An arginine on a helix of the target, a bacterial NlpC/P60 family protein, is the landmark of this site, with a second arginine beside it and the flexible-looking start of the chain nearby. The binder is a nanobody of 123 residues.

Target sequence: MSEFGAYIGIPWQEGAAGPDAYDCMSFVAEVQRRHFGIVMPRITIPDYDDVRQLVRLINGHAENEHWQMVAAPRHGDIVFIRHPAHYGVWLDVDGGGVLHCSRWAGVVFNSDSSWHTSGFGRKQYLRHRSRA

Starting nanobody: QVQLVESGGGLAKPGGSLRLSCVATGTIFRLYITGWYRQAPGKDRELVAEIYPGGNTYYADSVKGRFTISRDDAKNAVYLQMSDLKSEDTAVYYCNIFGGLSRGRITKGENYWGQGTRVTVSS

Here is the predicted structure of the unmutated complex.
Amino acid sequence: MSEFGAYIGIPWQEGAAGPDAYDCMSFVAEVQRRHFGIVMPRITIPDYDDVRQLVRLINGHAENEHWQMVAAPRHGDIVFIRHPAHYGVWLDVDGGGVLHCSRWAGVVFNSDSSWHTSGFGRKQYLRHRSRA
Amino acid sequence: QVQLVESGGGLAKPGGSLRLSCVATGTIFRLYITGWYRQAPGKDRELVAEIYPGGNTYYADSVKGRFTISRDDAKNAVYLQMSDLKSEDTAVYYCNIFGGLSRGRITKGENYWGQGTRVTVSS
Repeated sequence: MSEFGAYIGIPWQEGAAGPDAYDCMSFVAEVQRRHFGIVMPRITIPDYDDVRQLVRLINGHAENEHWQMVAAPRHGDIVFIRHPAHYGVWLDVDGGGVLHCSRWAGVVFNSDSSWHTSGFGRKQYLRHRSRA
Repeated sequence: QVQLVESGGGLAKPGGSLRLSCVATGTIFRLYITGWYRQAPGKDRELVAEIYPGGNTYYADSVKGRFTISRDDAKNAVYLQMSDLKSEDTAVYYCNIFGGLSRGRITKGENYWGQGTRVTVSS
């Protein structure tokens, strides 16, 4: 249960995919692969405000849908934020919150209870179909 | 304090083999995600292979079927068996441990690197 703390403080860098730096989406992909066994297709997000397009892009060209929108988060769900456009992973640690790689702080964890102070808007959640 | 010591690098011909070793002191590989990364001149460090506490493994696409990661718990060591070496495998190879320490809390965890062992594949 302690492995996620080792990400804290890894810097943000545009186009980086680890281990020395990440951008927000490559960090989510790394966490999903490493800790949840889910390999995400490589994607570029053309419209962060279109959650349905995001779900289609995350699912890639596979014949089966892999991710579905859900109302409440569980450990390992993808978190999508519209304002500013951003991604993270929901973790059931510290009472629940978001592990994410922000442009300004690198990898940080923000608790759900203090989310309103983070500068990020409302969260939307995506759950992998194998976990529904 | 954690120390990771790599060995086994050197010069190989295309198609050849090398076995890299990493021995840890101050920690136990079995408790963390451990693995091998490499960095070629002028490039970013990239994942080669990793092994999980439960024994599952993951490989970069570029090395699948050619490289094998393994762990010896009694010796507190992790290995990378490299076969069918190619010039593209030329790099400094680094051993890494990765993981957090807190149950139920996010705190800064462990992310330690060895100093590297050089592998050169040339015709």

Nothing here is measured in a lab: structures and outcomes alike are computed. Numbering runs sequentially along each chain, not by an antibody scheme.

That arginine is target R34, met at the start by binder I33, Y37, E50, Y52 and F98. The binder's long CDR3 loop runs along the target's first residues and reaches target V93, D94 and F109. Each trial changes the baseline, the best design so far.

## Trial 1

Could G109Y cost the binder some of its grip on the target?

Prediction: Yes, the grip loosens greatly. Binder G109, in CDR3, forms a backbone hydrogen bond with target G5. With tyrosine there, the binder cannot be placed reliably. Such a close approach between backbones may leave no room for a ring.

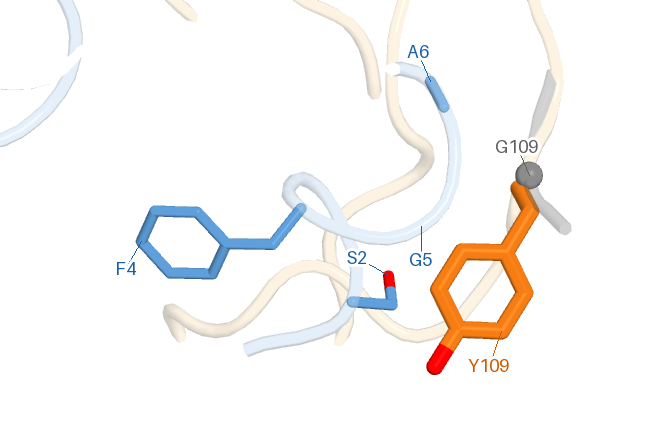
G109Y overlaid on the baseline pose near target G5 and A6, with the old residue gray, the new one orange and target residues blue. Each close-up shows one of several predicted models, with close polar atoms joined by dashes; the text goes by what most predictions agree on, which may be fewer bonds.

## Trial 2

What is the expected effect of I33W on binding?

Prediction: It should diminish binding. Binder I33, in CDR1, rests against target R34. Tryptophan keeps that contact and also reaches target E3 and H35, so touching more is not enough. Isoleucine's shape may simply fit better.

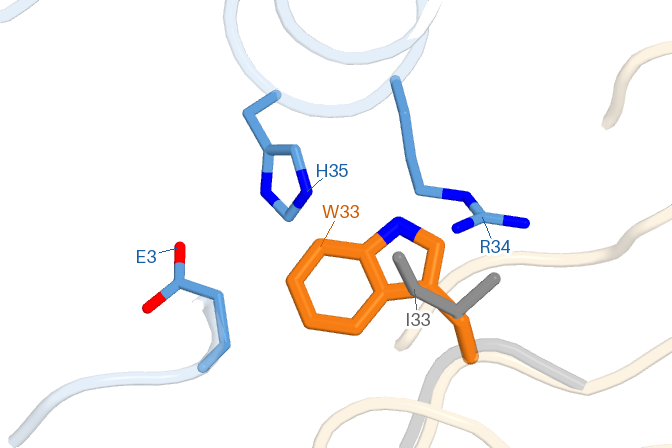
I33W beside target E3, R34 and H35.

## Trial 3

Should I expect F98M+G99Y+G109I to boost binding?

Prediction: No, expect a steep decline. In the baseline, binder F98 lies against target A6, Y7 and R34, G99 grazes target S2, E3 and A6, and G109 bonds to target G5. The variant has no dependable pose. Losing a ring and crowding two glycine positions could each contribute.

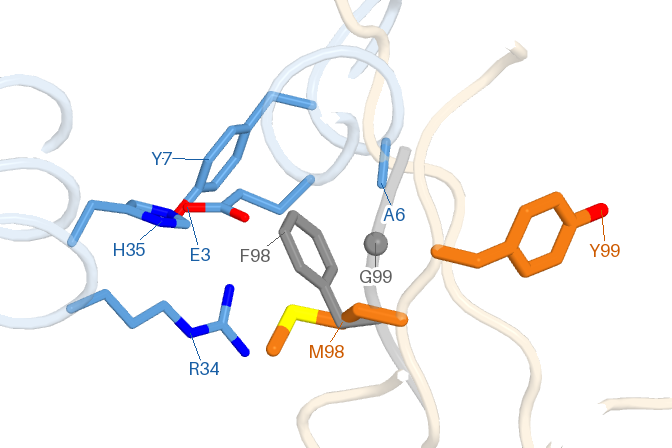
F98M and G99Y overlaid on the baseline pose near target A6, Y7 and R34.

## Trial 4

What does G100Y mean for target engagement?

Prediction: Probably weaker engagement. Binder G100 makes a backbone hydrogen bond with target E3, whereas tyrosine only brushes S2 and E3. Glycine may let CDR3 bend in a way that a bulky residue resists.

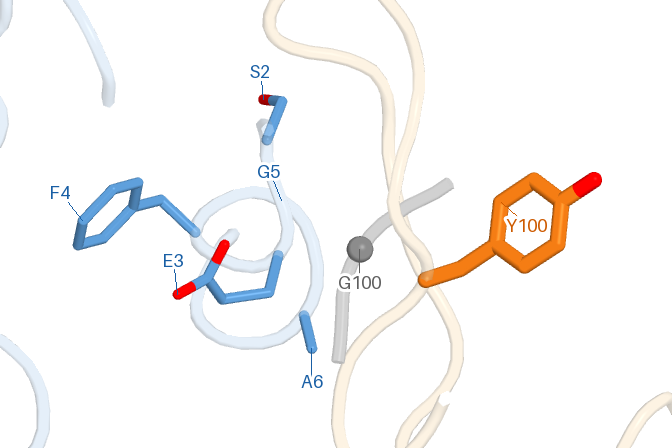
G100Y near target S2 and E3.

## Trial 5

Is I106V likely to strengthen binding?

Prediction: No, it probably weakens it. Binder I106 nestles against target F4, V93 and F109, with a backbone hydrogen bond to D94. Valine keeps all this and adds target I8, so the contacts do not explain the loss. Isoleucine may fill this hydrophobic patch more snugly.

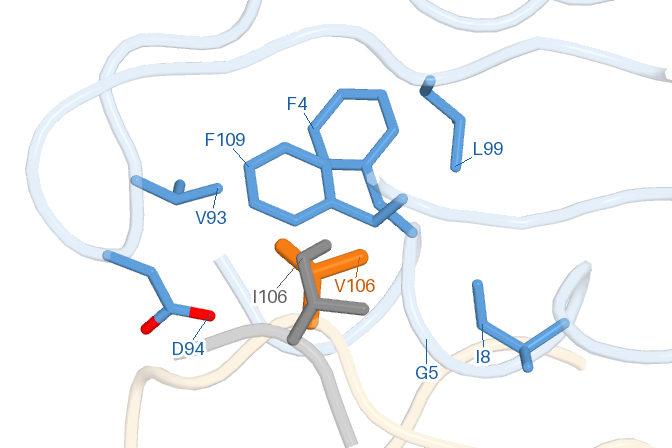
I106V among target F4, I8, V93, D94 and F109.

## Trial 6

Could G104R loosen the binder's grip?

Prediction: No, the grip tightens. Glycine and arginine make the same backbone hydrogen bond with target D94. Elsewhere, binder Y52 loses its bond to the backbone of target R34, and binder G109 its bond to target G5. The contacts do not account for the gain, though arginine might stiffen the loop or suit the acidic surroundings. G104R enters the baseline.

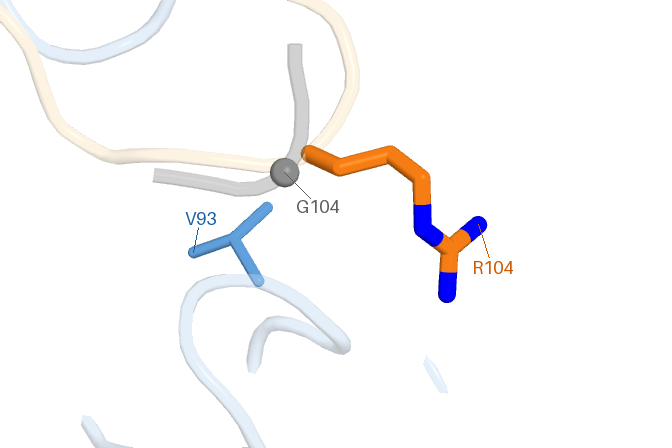
G104R near target V93.

## Trial 7

In short, how should T107I affect binding?

Prediction: It should have about no effect. Binder T107 has a backbone hydrogen bond to target E3, while isoleucine only skims E3 and G5. Binder Y52 also moves its hydrogen bond from target R33 to the backbone of R34. The bond at 107 seems dispensable, and the baseline keeps threonine.

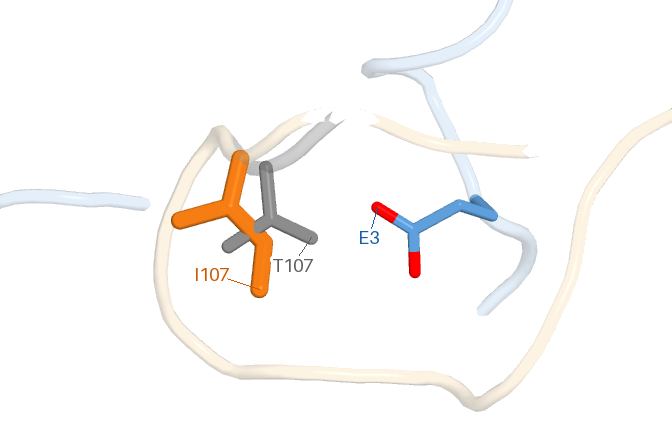
T107I beside target E3.

## Trial 8

Should I expect a boost in binding from I33V+Y58L+T107V?

Prediction: No, expect a sharp drop. Binder I33 and Y58 lean on target R34 and R33 respectively, and T107 bonds to target E3. No reliable complex emerges with the changes. Since 107 tolerates isoleucine, suspicion falls on the smaller side chains facing the arginines, but neither is tested alone.

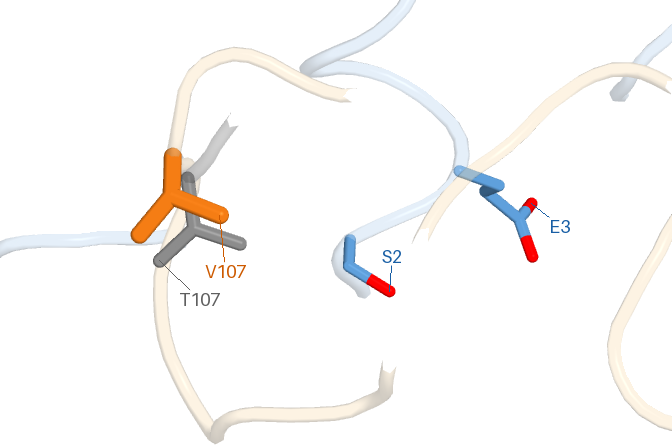
T107V near target S2 and E3.

## Trial 9

What is the consequence of R103S for target engagement?

Prediction: Probably no real change. Binder R103 lies against target M1, while serine only grazes target E3 and V93. Binder I106 also loses the contact it has by now with target I8. The long, charged side chain appears to add little, and the baseline stays as it is.

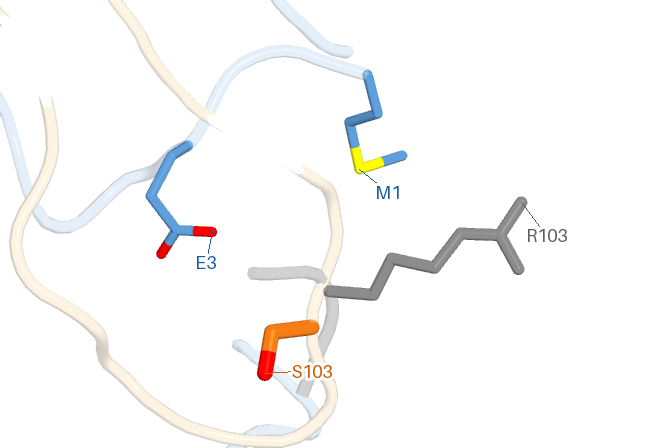
R103S near target M1 and E3.

## Trial 10

Is L101M+R103W+I106V likely to strengthen binding?

Prediction: No, it probably weakens it greatly. Binder 101 remains at the fringe, and W103 rests on target S2 in place of M1. At 106, the contacts with target I8, V93, F109 and D94 give way to a faint touch on M1. Valine alone stays in that patch, so its departure probably involves the other changes.

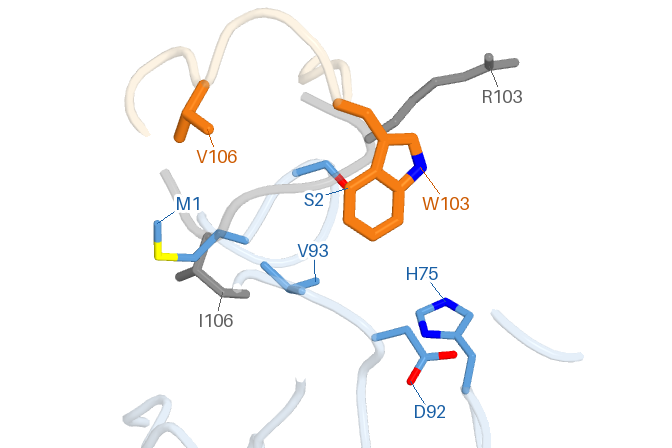
I106V and R103W near target M1, S2 and V93, with the old binder overlaid on the new pose.

## Trial 11

Could F98M cost the binder some grip?

Prediction: Yes, the grip loosens greatly. Binder F98 spans target A6, Y7 and R34, and with methionine no trustworthy pose is found. A flexible hydrophobic chain apparently cannot stand in for the flat, rigid ring. This change alone could account for the result of trial 3.

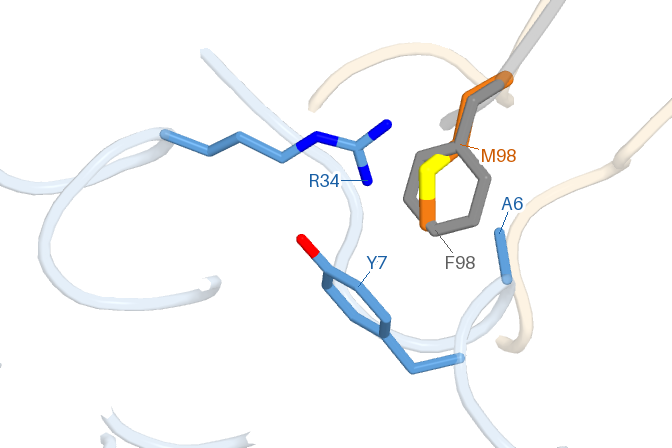
F98M overlaid on the baseline pose near target A6, Y7 and R34.

## Trial 12

What effect on binding is expected from Y58L+S102D+K108E?

Prediction: It should greatly diminish binding. Binder Y58 covers target R33, S102 has a backbone hydrogen bond to target E3, and K108 just reaches target G5. The variant cannot be placed with confidence. New negative charges near E3 may be unwelcome, though Y58L, shared with trial 8, is also a suspect.

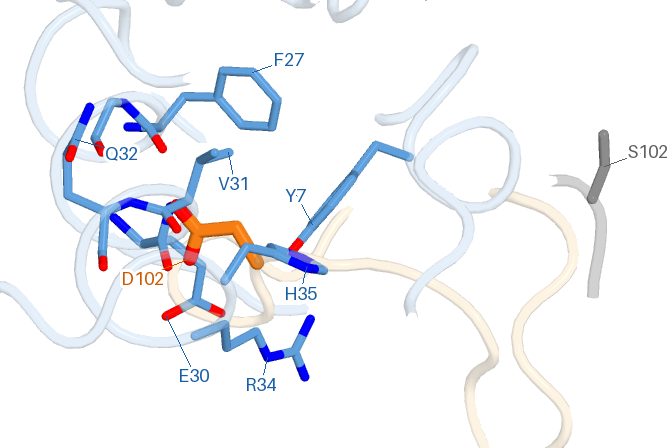
S102D overlaid on the baseline pose, with target residues including Y7, R34 and H35.

## Trial 13

Should I expect K108S to boost binding?

Prediction: No, expect a decline. Lysine and serine both make only slight contact with target G5. Elsewhere, binder R45 gains packing against target D20, and binder Y52 loses its hydrogen bond to target R33. The local contacts offer no explanation, but lysine's charge may help at a distance.

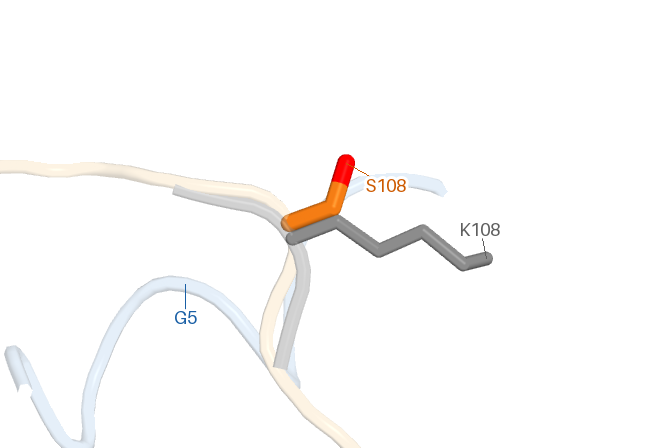
K108S beside target G5.

## Trial 14

How does I33Y+L101Y+I106T bear on target engagement?

Prediction: Probably far weaker engagement. Binder I33 sits on target R34, L101 brushes target M1 and E3, and I106 occupies the hydrophobic patch. The variant yields no credible pose. A ring at 33 and a smaller residue at 106 each echo an earlier loss, and threonine adds polarity, but their shares cannot be separated.

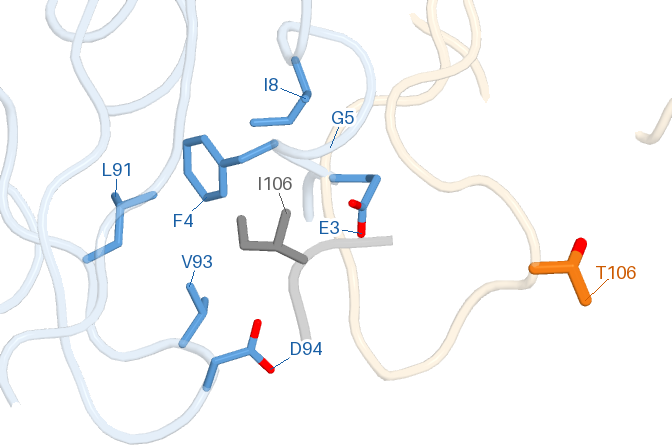
I106T overlaid on the baseline pose near target F4, I8, V93 and D94.

## Trial 15

Is Y52L+R103S+E110A likely to strengthen binding?

Prediction: Yes, likely. In CDR2, binder L52 keeps tyrosine's packing on target R34 but gives up the hydrogen bond to R33. Binder S103 leaves target M1, and A110 settles against it, where glutamate only grazed target A6. Binder L101 and K108 gain backbone hydrogen bonds with target E3 and S2 respectively, and F98 trades target R34 for I10.

The loop seems to pair more closely with the start of the target's chain. R103S alone is neutral, so the gain presumably needs at least one of the other changes. All three enter the baseline.

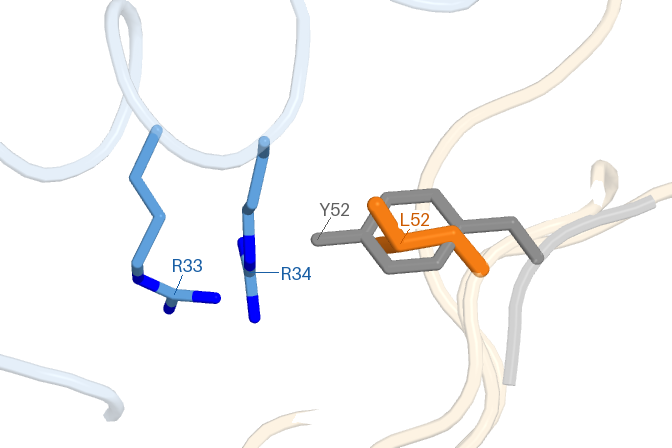
Y52L beside target R33 and R34.

## Trial 16

Could G99I+S102V+G109L cost the binder some of its grip?

Prediction: Yes, much of it. Binder G99 and G109 lightly touch target M1, S2, A6 and their neighbors, and S102 skims target E3. With the larger side chains, no dependable pose remains. Crowding is plausible, as in the earlier replacements of these glycines, though no single change can be blamed.

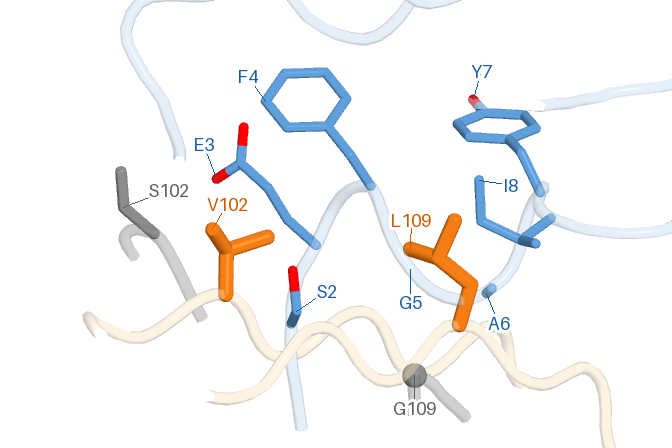
S102V and G109L overlaid on the baseline pose along target S2 to I8.

## Trial 17

Briefly, what should L101S+I106L+A110E do to binding?

Prediction: It should diminish binding sharply. Binder L101 bonds to the backbone of target M1 and E3, I106 fills the hydrophobic patch, and A110 rests on M1. None of the replacements keeps a steady contact, and binder R105 and K108 lose their bonds to target S2. The loop appears to let go as a unit, leaving the culprit unclear.

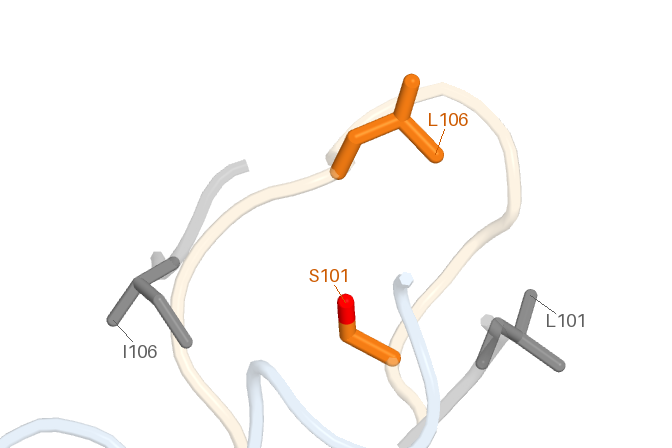
I106L and L101S, with the old binder overlaid on the new pose and no target residue close enough to draw.

## Trial 18

Should I expect R104G+R105V+T107S to boost binding?

Prediction: No, expect a large decline. Binder 104 loses its backbone bond with target D94, V105 moves from target S2 onto V93 and F109, and 107 remains marginal. Binder I106 loses target V93, and L101 its bonds to target M1 and E3, although S102 gains bonds to S2. The loop seems to slip out of register. Undoing G104R may contribute, but it is not isolated here.

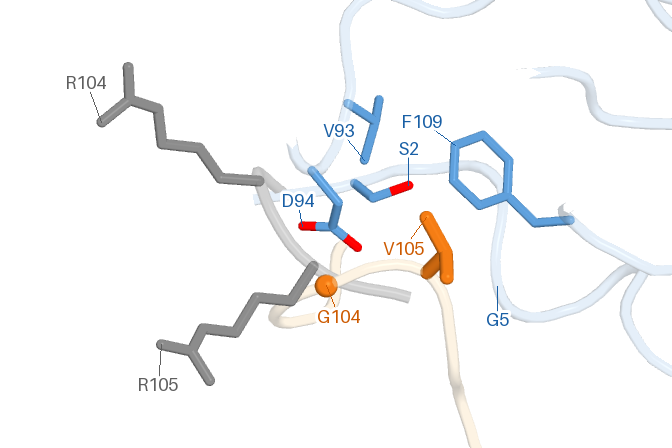
R105V and R104G near target S2, V93, D94 and F109, with the old binder overlaid on the new pose.

## What the target wants

The best design comes from trial 15 and carries Y52L+R103S+G104R+E110A. It is predicted to bind far better than the start, with a confidently modelled interface.

Final nanobody: QVQLVESGGGLAKPGGSLRLSCVATGTIFRLYITGWYRQAPGKDRELVAEILPGGNTYYADSVKGRFTISRDDAKNAVYLQMSDLKSEDTAVYYCNIFGGLSSRRITKGANYWGQGTRVTVSS

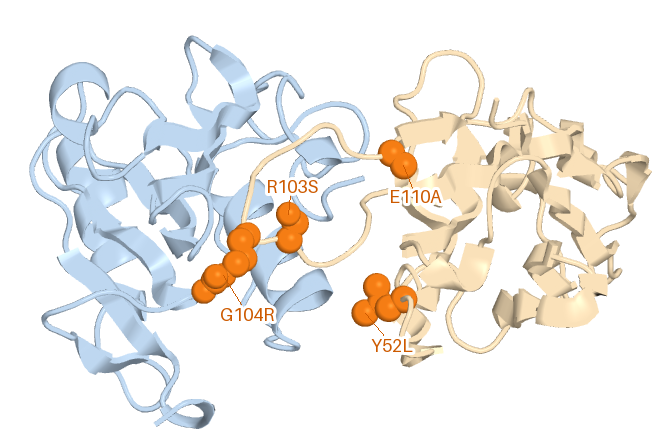
The final complex, with the target pale blue, the binder pale orange and the side chains that differ from the start as orange spheres.

Around target R33 and R34, the predictions favor an acidic partner surrounded by close packing. Binder E50 forms the salt bridges, Y37 hydrogen bonds to R34, I33 and L52 rest on R34, and Y58 covers R33. Nearby, binder R45 pairs with target D20, while Y37 and W113 lie on target P19. E50, Y37, R45 and W113 are never varied, so their value is inferred from the structures alone.

In CDR3, the predictions favor an aromatic ring at 98 against target A6, Y7 and I10, and isoleucine at 106 against target F4, I8, V93 and F109. Backbone hydrogen bonds hold the rest of the loop, from binder 101, 105 and 108 to the target's first residues and from 104 and 106 to target D94. Arginine is preferred to glycine at 104, and lysine to serine at 108. Alanine at 110 and leucine at 52 are supported only as part of a combination, while 103 and 107 show some freedom.

The predictions argue against bulk at binder G100 and G109, and possibly G99. They also disfavor tryptophan at 33, methionine at 98 and valine at 106, even where a replacement touches more of the target.